Client: The target is small ribosomal subunit protein bS6 from Cyanophyceae.

Target sequence: MTVKRLYETMYILRPDLPDQEADAAIAKYQDFLVQQEAEEITIQHRGRRRLAYDIKGHREGIYIQLNYSAIPTTIEALERSMRLADDVIRYMTIKLEPEAVEESAEDIPDAEAPIEEVDTVVE

Starting minibinder: GVEYVKLSKSIKERILMKLFRRGVHPEPGDYDKIEAIKEDENNVIAIVYFAPDGDLENLITYYFRIDKNNKIYYLKEVR

Folding the sequences together gives this model.
């Protein structure tokens, strides 16, 4: 029996895509996962976010999060499809271990632990 | 002194994903490095060094705390 595991793929679309093209790209990768028999597929549109520096002349991108259950060859195929696409600037996939599952659902930059003191860390 | 700790692949990936969500995603030619040091019996500090285009004059350092339950907290960035 092939064992499927939980994964999270975040990908960034070019910010200059018309809404229809962005929606088509999102549907394309969802359909790809369905065709590869991934399960428990969820999609989150994380919105436009600034990049730490310019990527291909862009200072922002459209962040899309995929969560799904699949075998490793599915991830390889998905990432190859994204690598070849002109509309995807960057992508990253991680395997979700149990302790990261809640983390994946939260993805709120403002909800991190208070940073009262970190002065003893690098001494 | 300082006690260095080895981070598991899973922890490193989770840290990198948190940075990815913040617009930080190294590409070929960038300088990037992750190291970790023991803070106390319950906590580890992960330090991520990132320099776009390998230009160390533009080094940015990101700090995370990892607790005994493997929860990861973003602390700060230093330019």
């Amino acid at each position: 029996m092939t064992v499927k595991r939980l994964y999270e793929t975040m990908y960034i679309l070019r910010p200059d895509l018309p809404d229809q093209e962005a929606d088509a790209a999102i549907a394309k990768y969802q359909d790809f996962l369905v065709q590869q028999e991934a399960e428990e597929i969820t999609i989150q549109h994380r919105g436009r976010r600034r990049l730490a520096y310019d990527i291909k002349g862009h200072r922002e991108g459209i962040y899309i999060q995929l969560n799904y259950s699949a075998i490793p060859t599915t991830i390889e195929a998905l990432e190859r499809s994204m690598r070849l696409a002109d509309d995807v600037i960057r992508y990253m996939t991680i395997k979700l271990e149990p302790e990261a599952v809640e983390e994946s659902a939260e993805d709120i930059p403002d909800a991190e632990a208070p940073i009262e003191e970190v002065d003893t860390v690098v001494e | 002194g300082v006690e260095y700790v080895k981070l598991s692949k899973s922890i490193k990936e989770r840290i990198l994903m948190k940075l990815f969500r913040r617009g930080v995603h190294p590409e070929p030619g960038d300088y990037d490095k992750i190291e970790a040091i023991k803070e106390d019996e319950n906590n580890v500090i992960a330090i991520v060094y990132f320099a776009p285009d390998g230009d160390l004059e533009n080094l940015i350092t990101y700090y995370f705390r990892i607790d005994k339950n493997n929860k990861i907290y973003y602390l700060k960035e230093v330019r």

Consultant: All structures and binding effects here are computed, not measured.

Client: What does E13D+L16I do to the starting binder?

Consultant: It ranks about the same. In the binder's first helix, position 13 still rests against target I94 and position 16 against target M92. Binder R14 loses contact with target E99 at no evident cost. The starting design remains the parent, the one each step builds on.

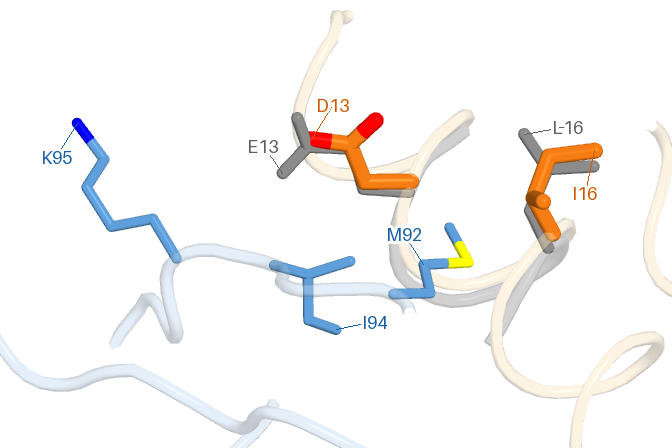
Binder E13D+L16I, with old side chains in gray, new ones in orange, and target M92, I94 and K95 in blue. In every panel, a dashed line is a polar contact in that particular model; some don't hold up in repeat predictions, and the text doesn't count them.

Client: What about I72V, in the fourth strand?

Consultant: Predicted binding is essentially unchanged. Isoleucine only grazes target E103, whereas the valine's backbone hydrogen-bonds to it. Binder K18 loses its salt bridge to that same glutamate, so the effects may cancel. The substitution is not kept.

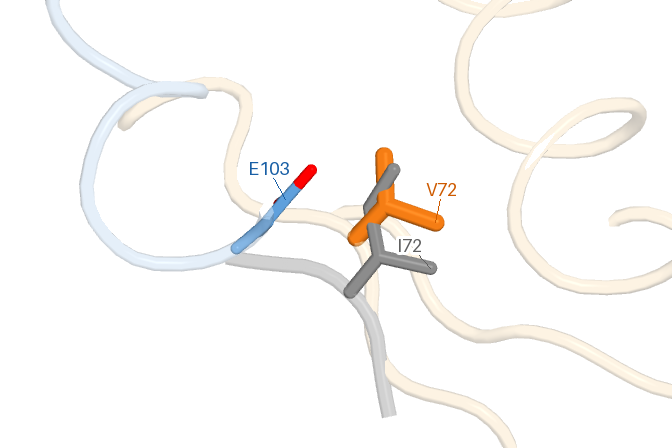
Binder I72V beside target E103.

Client: And I37V+N58D?

Consultant: The calculation has no preference. Shortening binder residue 37, in the first strand, removes a faint contact with target V121, and loop position 58 has no lasting partner either way. Binder R22 gains contact with target I108, but the parent stays.

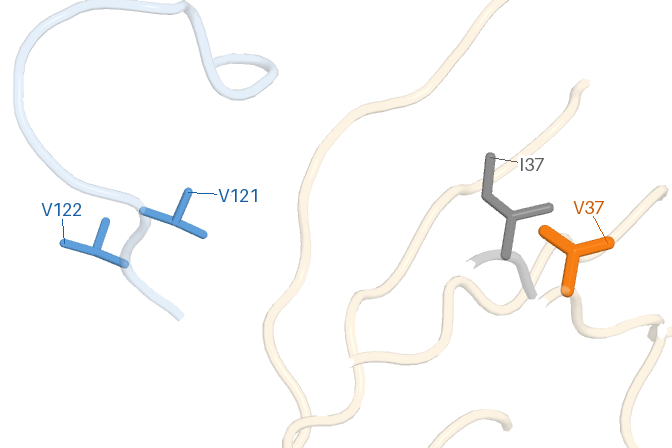
Binder I37V with target V121 and V122.

Client: What if I37V comes alone?

Consultant: Again the rank holds. The brush with target V121 disappears, as does binder R14's contact with target E99, suggesting that neither contributes much.

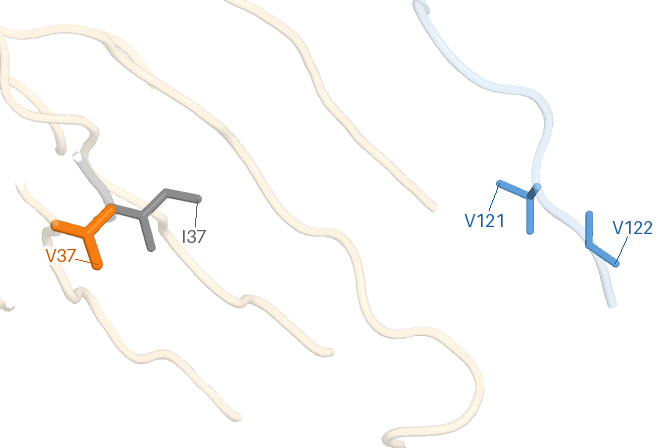
The I37V substitution near target V121 and V122.

Client: How does P52R fare?

Consultant: It is predicted to improve binding and gives a new parent. Proline and arginine both lie against target Y53 from this binder loop. Arginine may suit the aromatic ring and nearby acidic target D54, but that is inference. The contacts show no clear gain, and binder H25 even loses a backbone hydrogen bond to target Y53.

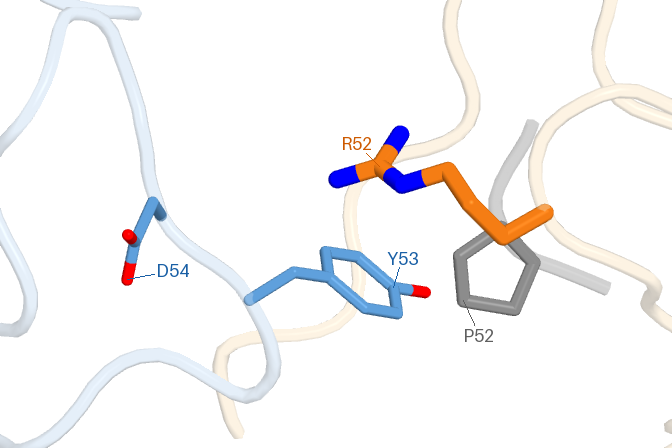
Binder P52R beside target Y53 and D54.

Client: From that parent, what does R22K+R52E do?

Consultant: The modelled interaction gets weaker, so both arginines stay. Binder position 22, in the first helix, has only glancing contacts before and after, and E52 still meets target Y53. Binder H25 regains its hydrogen bond, while R21 loses one to target Q65. A negative charge near target D54 could be unfavorable, though this step cannot separate the substitutions.

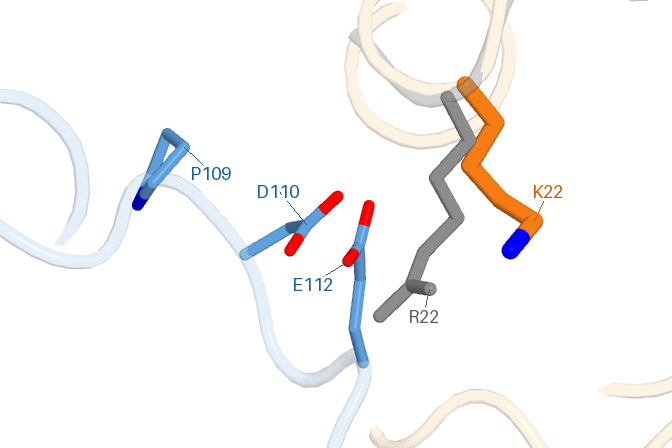
Binder R22K with target P109, D110 and E112.

Client: What happens with P26F+E39L?

Consultant: The calculation favors the pair, and both are carried forward. Binder loop position 26 has no stable target contact either way. In the first strand, E39 grazes target T120, whereas L39 lightly meets target I115, E117 and V121. Removing a negative charge beside this acidic tail may help, but neither substitution can take sole credit. Binder R21 also gains a hydrogen bond to the target E106 backbone, and binder Y73 reaches target E112.

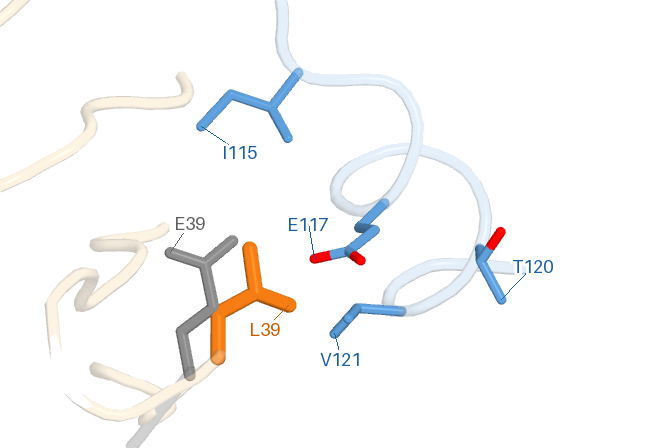
Binder E39L among target I115, E117, T120 and V121.

Client: And E13A+I60V?

Consultant: That ranks lower and is dropped. Alanine keeps the contact with target I94, and third-strand position 60 still skims target Y53. Elsewhere, binder R21 loses its bond to target E106, and binder K76 its salt bridge to target D119. The contacts at the substituted sites do not explain the decline.

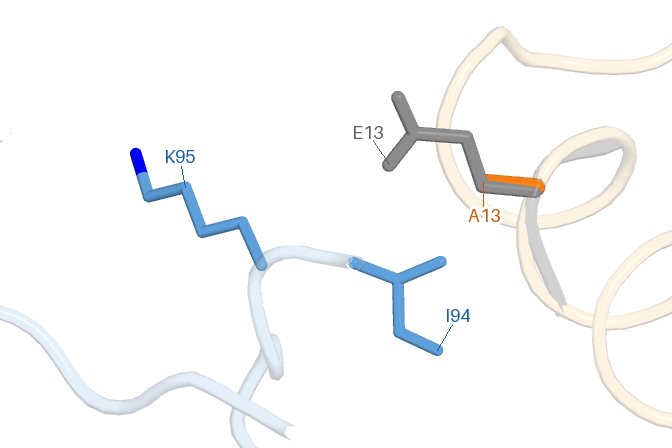
Binder E13A next to target I94 and K95.

Client: How about L16K+E27D?

Consultant: It comes out level with the parent, which stays. Binder position 16 is by now only marginally in contact with target M92, and lysine is no different. In the binder loop, aspartate preserves glutamate's salt bridge to target R90, so either length of acid seems to serve.

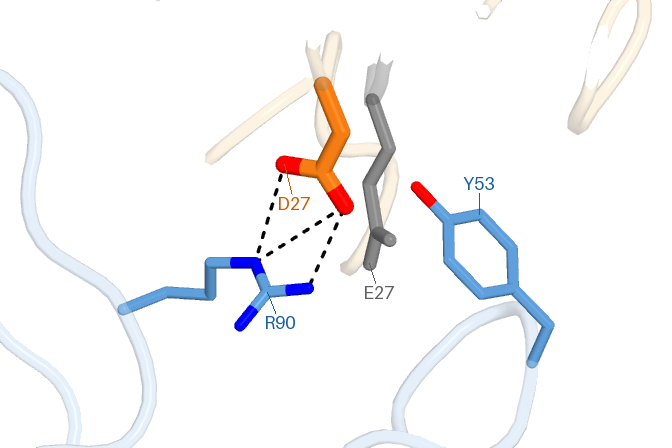
Binder E27D with target Y53 and R90.

Client: What about L16K+I45D?

Consultant: Predicted binding hardly moves, and neither is kept. Binder K16 still grazes target M92. In the second strand, I45 sits against target V118, a hydrophobic contact that aspartate gives up. Binder K76 also loses its bridge to target D119, so these tail contacts appear dispensable.

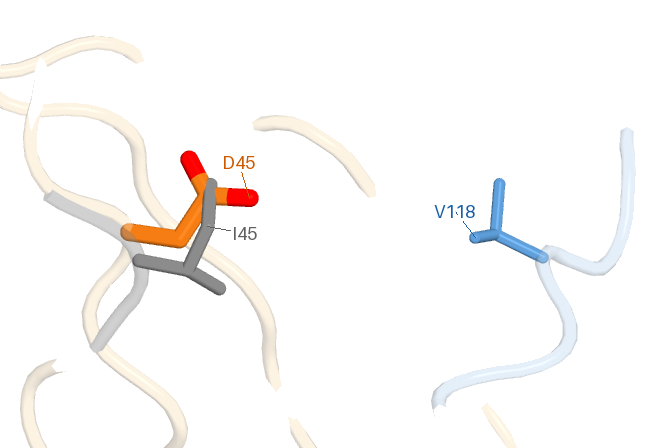
Binder I45D beside target V118.

Client: What does E13A+D67T give?

Consultant: A similar rank, leaving the parent in place. Binder A13 still meets target I94, and third-strand position 67 has no persistent contact in either form. Since alanine is tolerated here, I60V is the likelier cause of the earlier decline, unless D67T compensates.

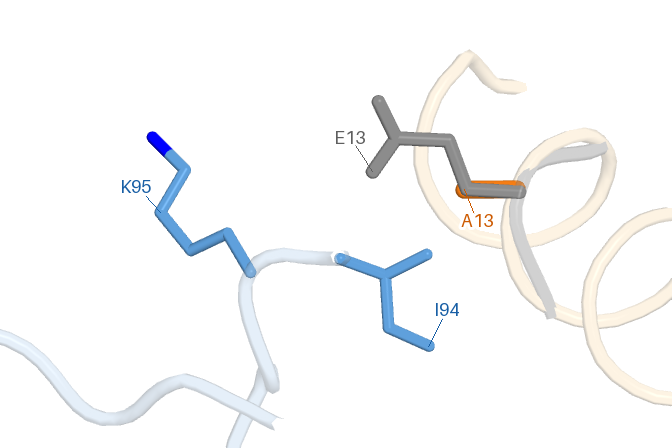
The E13A substitution near target I94 and K95.

Client: And F20L, in the first helix?

Consultant: The modelled interface deteriorates sharply, so F20 is retained. Its ring lies against target M10, I12, Y63, R90, Y91 and M92, across the face of the sheet. Leucine keeps target M10, I12 and M92 and the backbone hydrogen bond to target Y63, but loses the remaining packing. Binder R21's bonds to the target S104 and E106 backbone also go, along with binder E27's salt bridge. Hydrophobicity alone seems insufficient: a broad, flat ring probably fills this patch and steadies its neighbors.

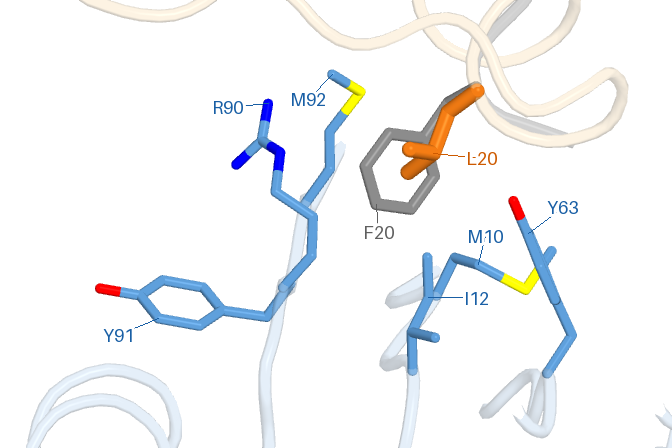
Binder F20L against target M10, I12, Y63, R90, Y91 and M92.

Client: How does E27D+L56P compare?

Consultant: It is neither favored nor disfavored, and is not adopted. The shorter acid again pairs with target R90, while binder loop position 56 has no regular partner as leucine or proline. Binder R21 gains a hydrogen bond to target Q65 without evident benefit.

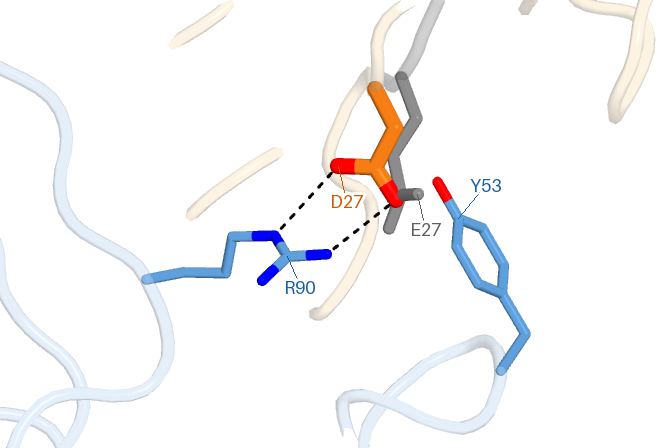
The E27D substitution beside target Y53 and R90.

Client: What happens with L39R?

Consultant: The modelled interaction is about as strong, and leucine stays. Arginine exchanges light contacts with target I115, E117 and V121 for equally light ones with T120 and V121, and binder K76 loses its salt bridge. Position 39 apparently does not require a hydrophobic side chain.

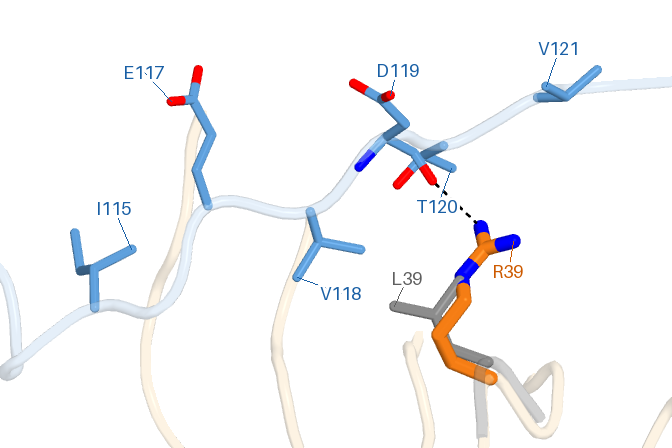
Binder L39R with target I115 and E117 through V121.

Client: What about R21M+K76Y?

Consultant: This is predicted to impair binding greatly and is discarded. From the first helix, binder R21 forms a salt bridge with target E8 and hydrogen bonds involving target R49, S104 and E106. Methionine lies against target M10 and R46 but makes none of those bonds. In the fourth strand, tyrosine loses K76's bridge to target D119, and the whole binder shifts. That bridge has gone before without penalty, so I suspect R21M, even though it removes a like charge near target R46. The pair does not prove it.

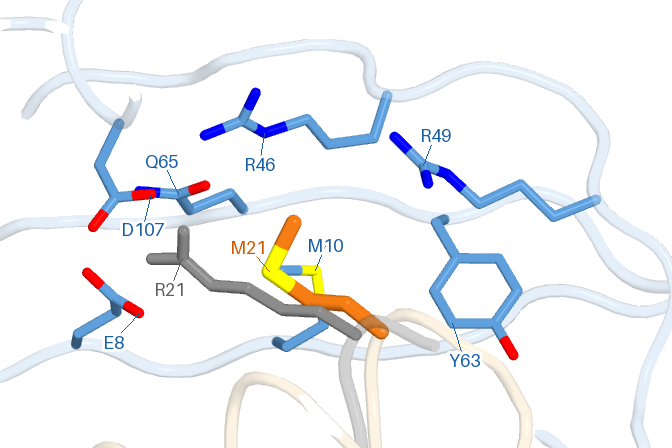
Binder R21M among target E8, M10, R46, R49, Y63, Q65 and D107.

Client: And I47L?

Consultant: There is no appreciable change in rank. Leucine sits more fully against target V122 than this second-strand isoleucine does, but extra packing near the end of the target chain seems to add little. The parent stands.

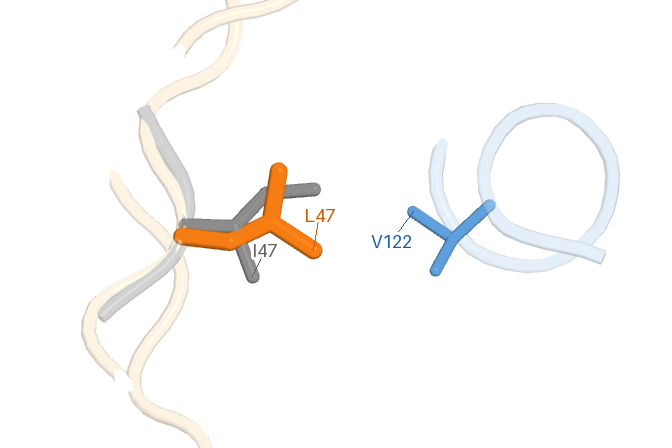
Binder I47L next to target V122.

Client: What does F50H+D53N do?

Consultant: The modelled interface improves, and this becomes the parent. In the binder's second strand, histidine lies against target Y53 just as phenylalanine does. Binder loop residue 53 has no sustained contact in either form. A more polar ring may suit the tyrosine, or removing an acid may help near target D54, but the contacts do not settle which substitution matters.

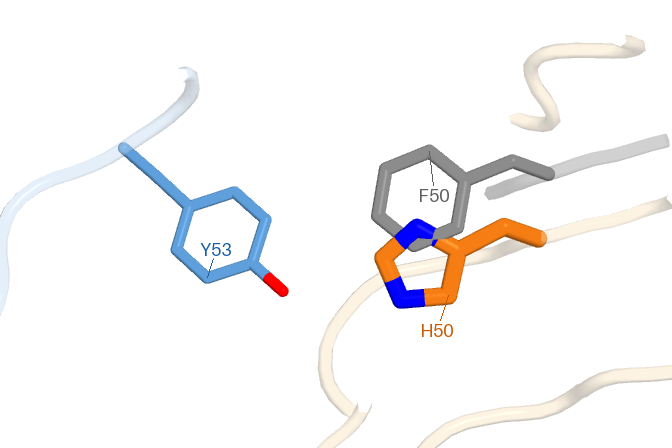
Binder F50H against target Y53.

Client: How does K71R fare?

Consultant: The calculation disfavors it, so lysine stays. Neither residue makes a lasting target contact from this fourth-strand position. Yet binder F20 loses its packing and backbone hydrogen bond with target Y63, and binder R21 its bond to target E106. The effect looks indirect, with no clear mechanism.

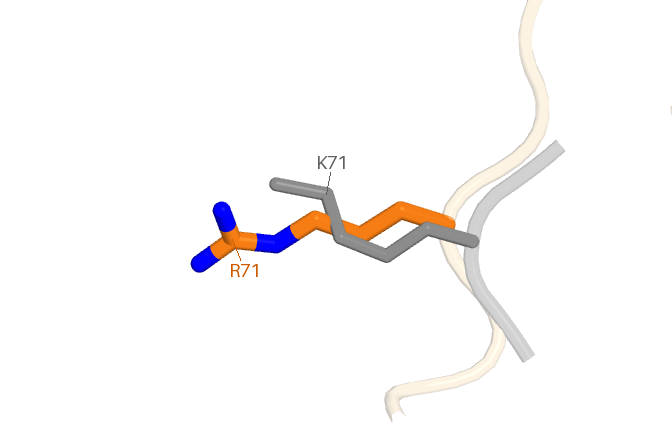
Binder K71R, with no target residue close enough to be drawn.

Client: And L16K+K71R?

Consultant: It ranks far lower and is not kept. Binder K16 still skims target M92, and R71 now grazes target E103. The binder shifts, its K18 loses the salt bridge and packing with target E103, and its F20 loses the hydrogen bond to target Y63. L16K was tolerated in earlier pairs, so it may aggravate a disturbance caused by K71R.

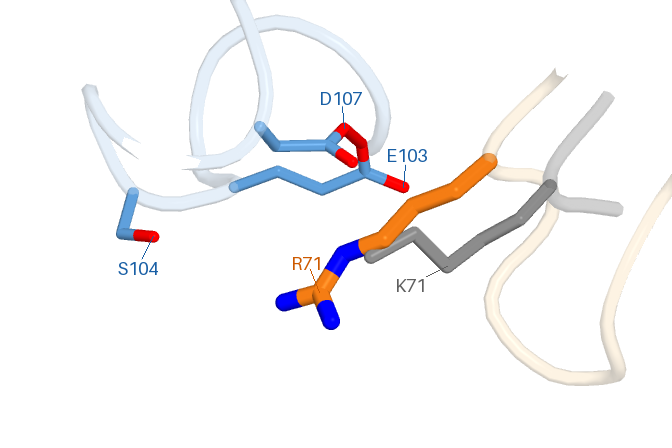
Binder K71R with target E103, S104 and D107.

Client: Which design is best overall?

Consultant: The one carrying P26F+E39L+F50H+P52R+D53N. It ranks far above the start, and its interface is predicted with confidence.

Final sequence: GVEYVKLSKSIKERILMKLFRRGVHFEPGDYDKIEAIKLDENNVIAIVYHARNGDLENLITYYFRIDKNNKIYYLKEVR

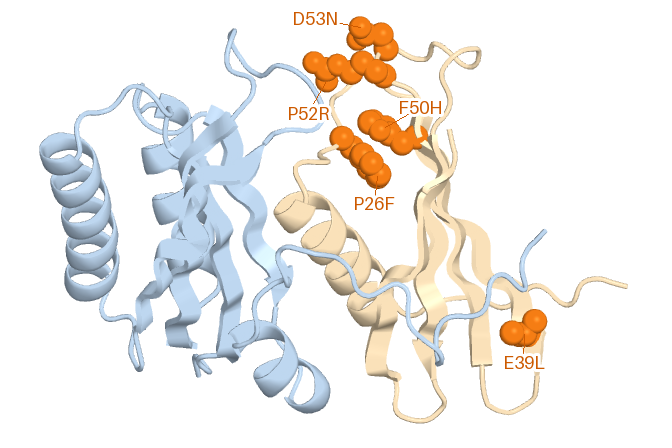
The final complex, with the target pale blue, the binder pale orange, and side chains that differ from the start as orange spheres.

Client: What does this target want from a binder?

Consultant: The predictions favor a helix that lays hydrophobic M17 and aromatic F20 on the target sheet around M10 and M92. Charged binder residues surround that core: R21 pairs with target E8 and bonds to target backbone, R14 and K18 pair with target E103, and R22 with target E112. In the following loop, binder G23 bonds backbone to backbone with target A52, and either acid at position 27 meets target R90.

Around target Y53, the favored binder has H25, H50 and R52. Only P52R shows a gain in isolation; F50H+D53N and P26F+E39L are supported as pairs. Binder positions 13, 37, 39, 45 and 47 tolerate the alternatives tried in at least one setting, and small packing changes along the target's tail count for little.

The calculations argue against shrinking F20 to leucine, and against the pairs that remove R21's charge, reverse R52's or shorten I60. They also disfavor K71R, a reminder that a conservative substitution outside the contact surface can still weaken predicted binding.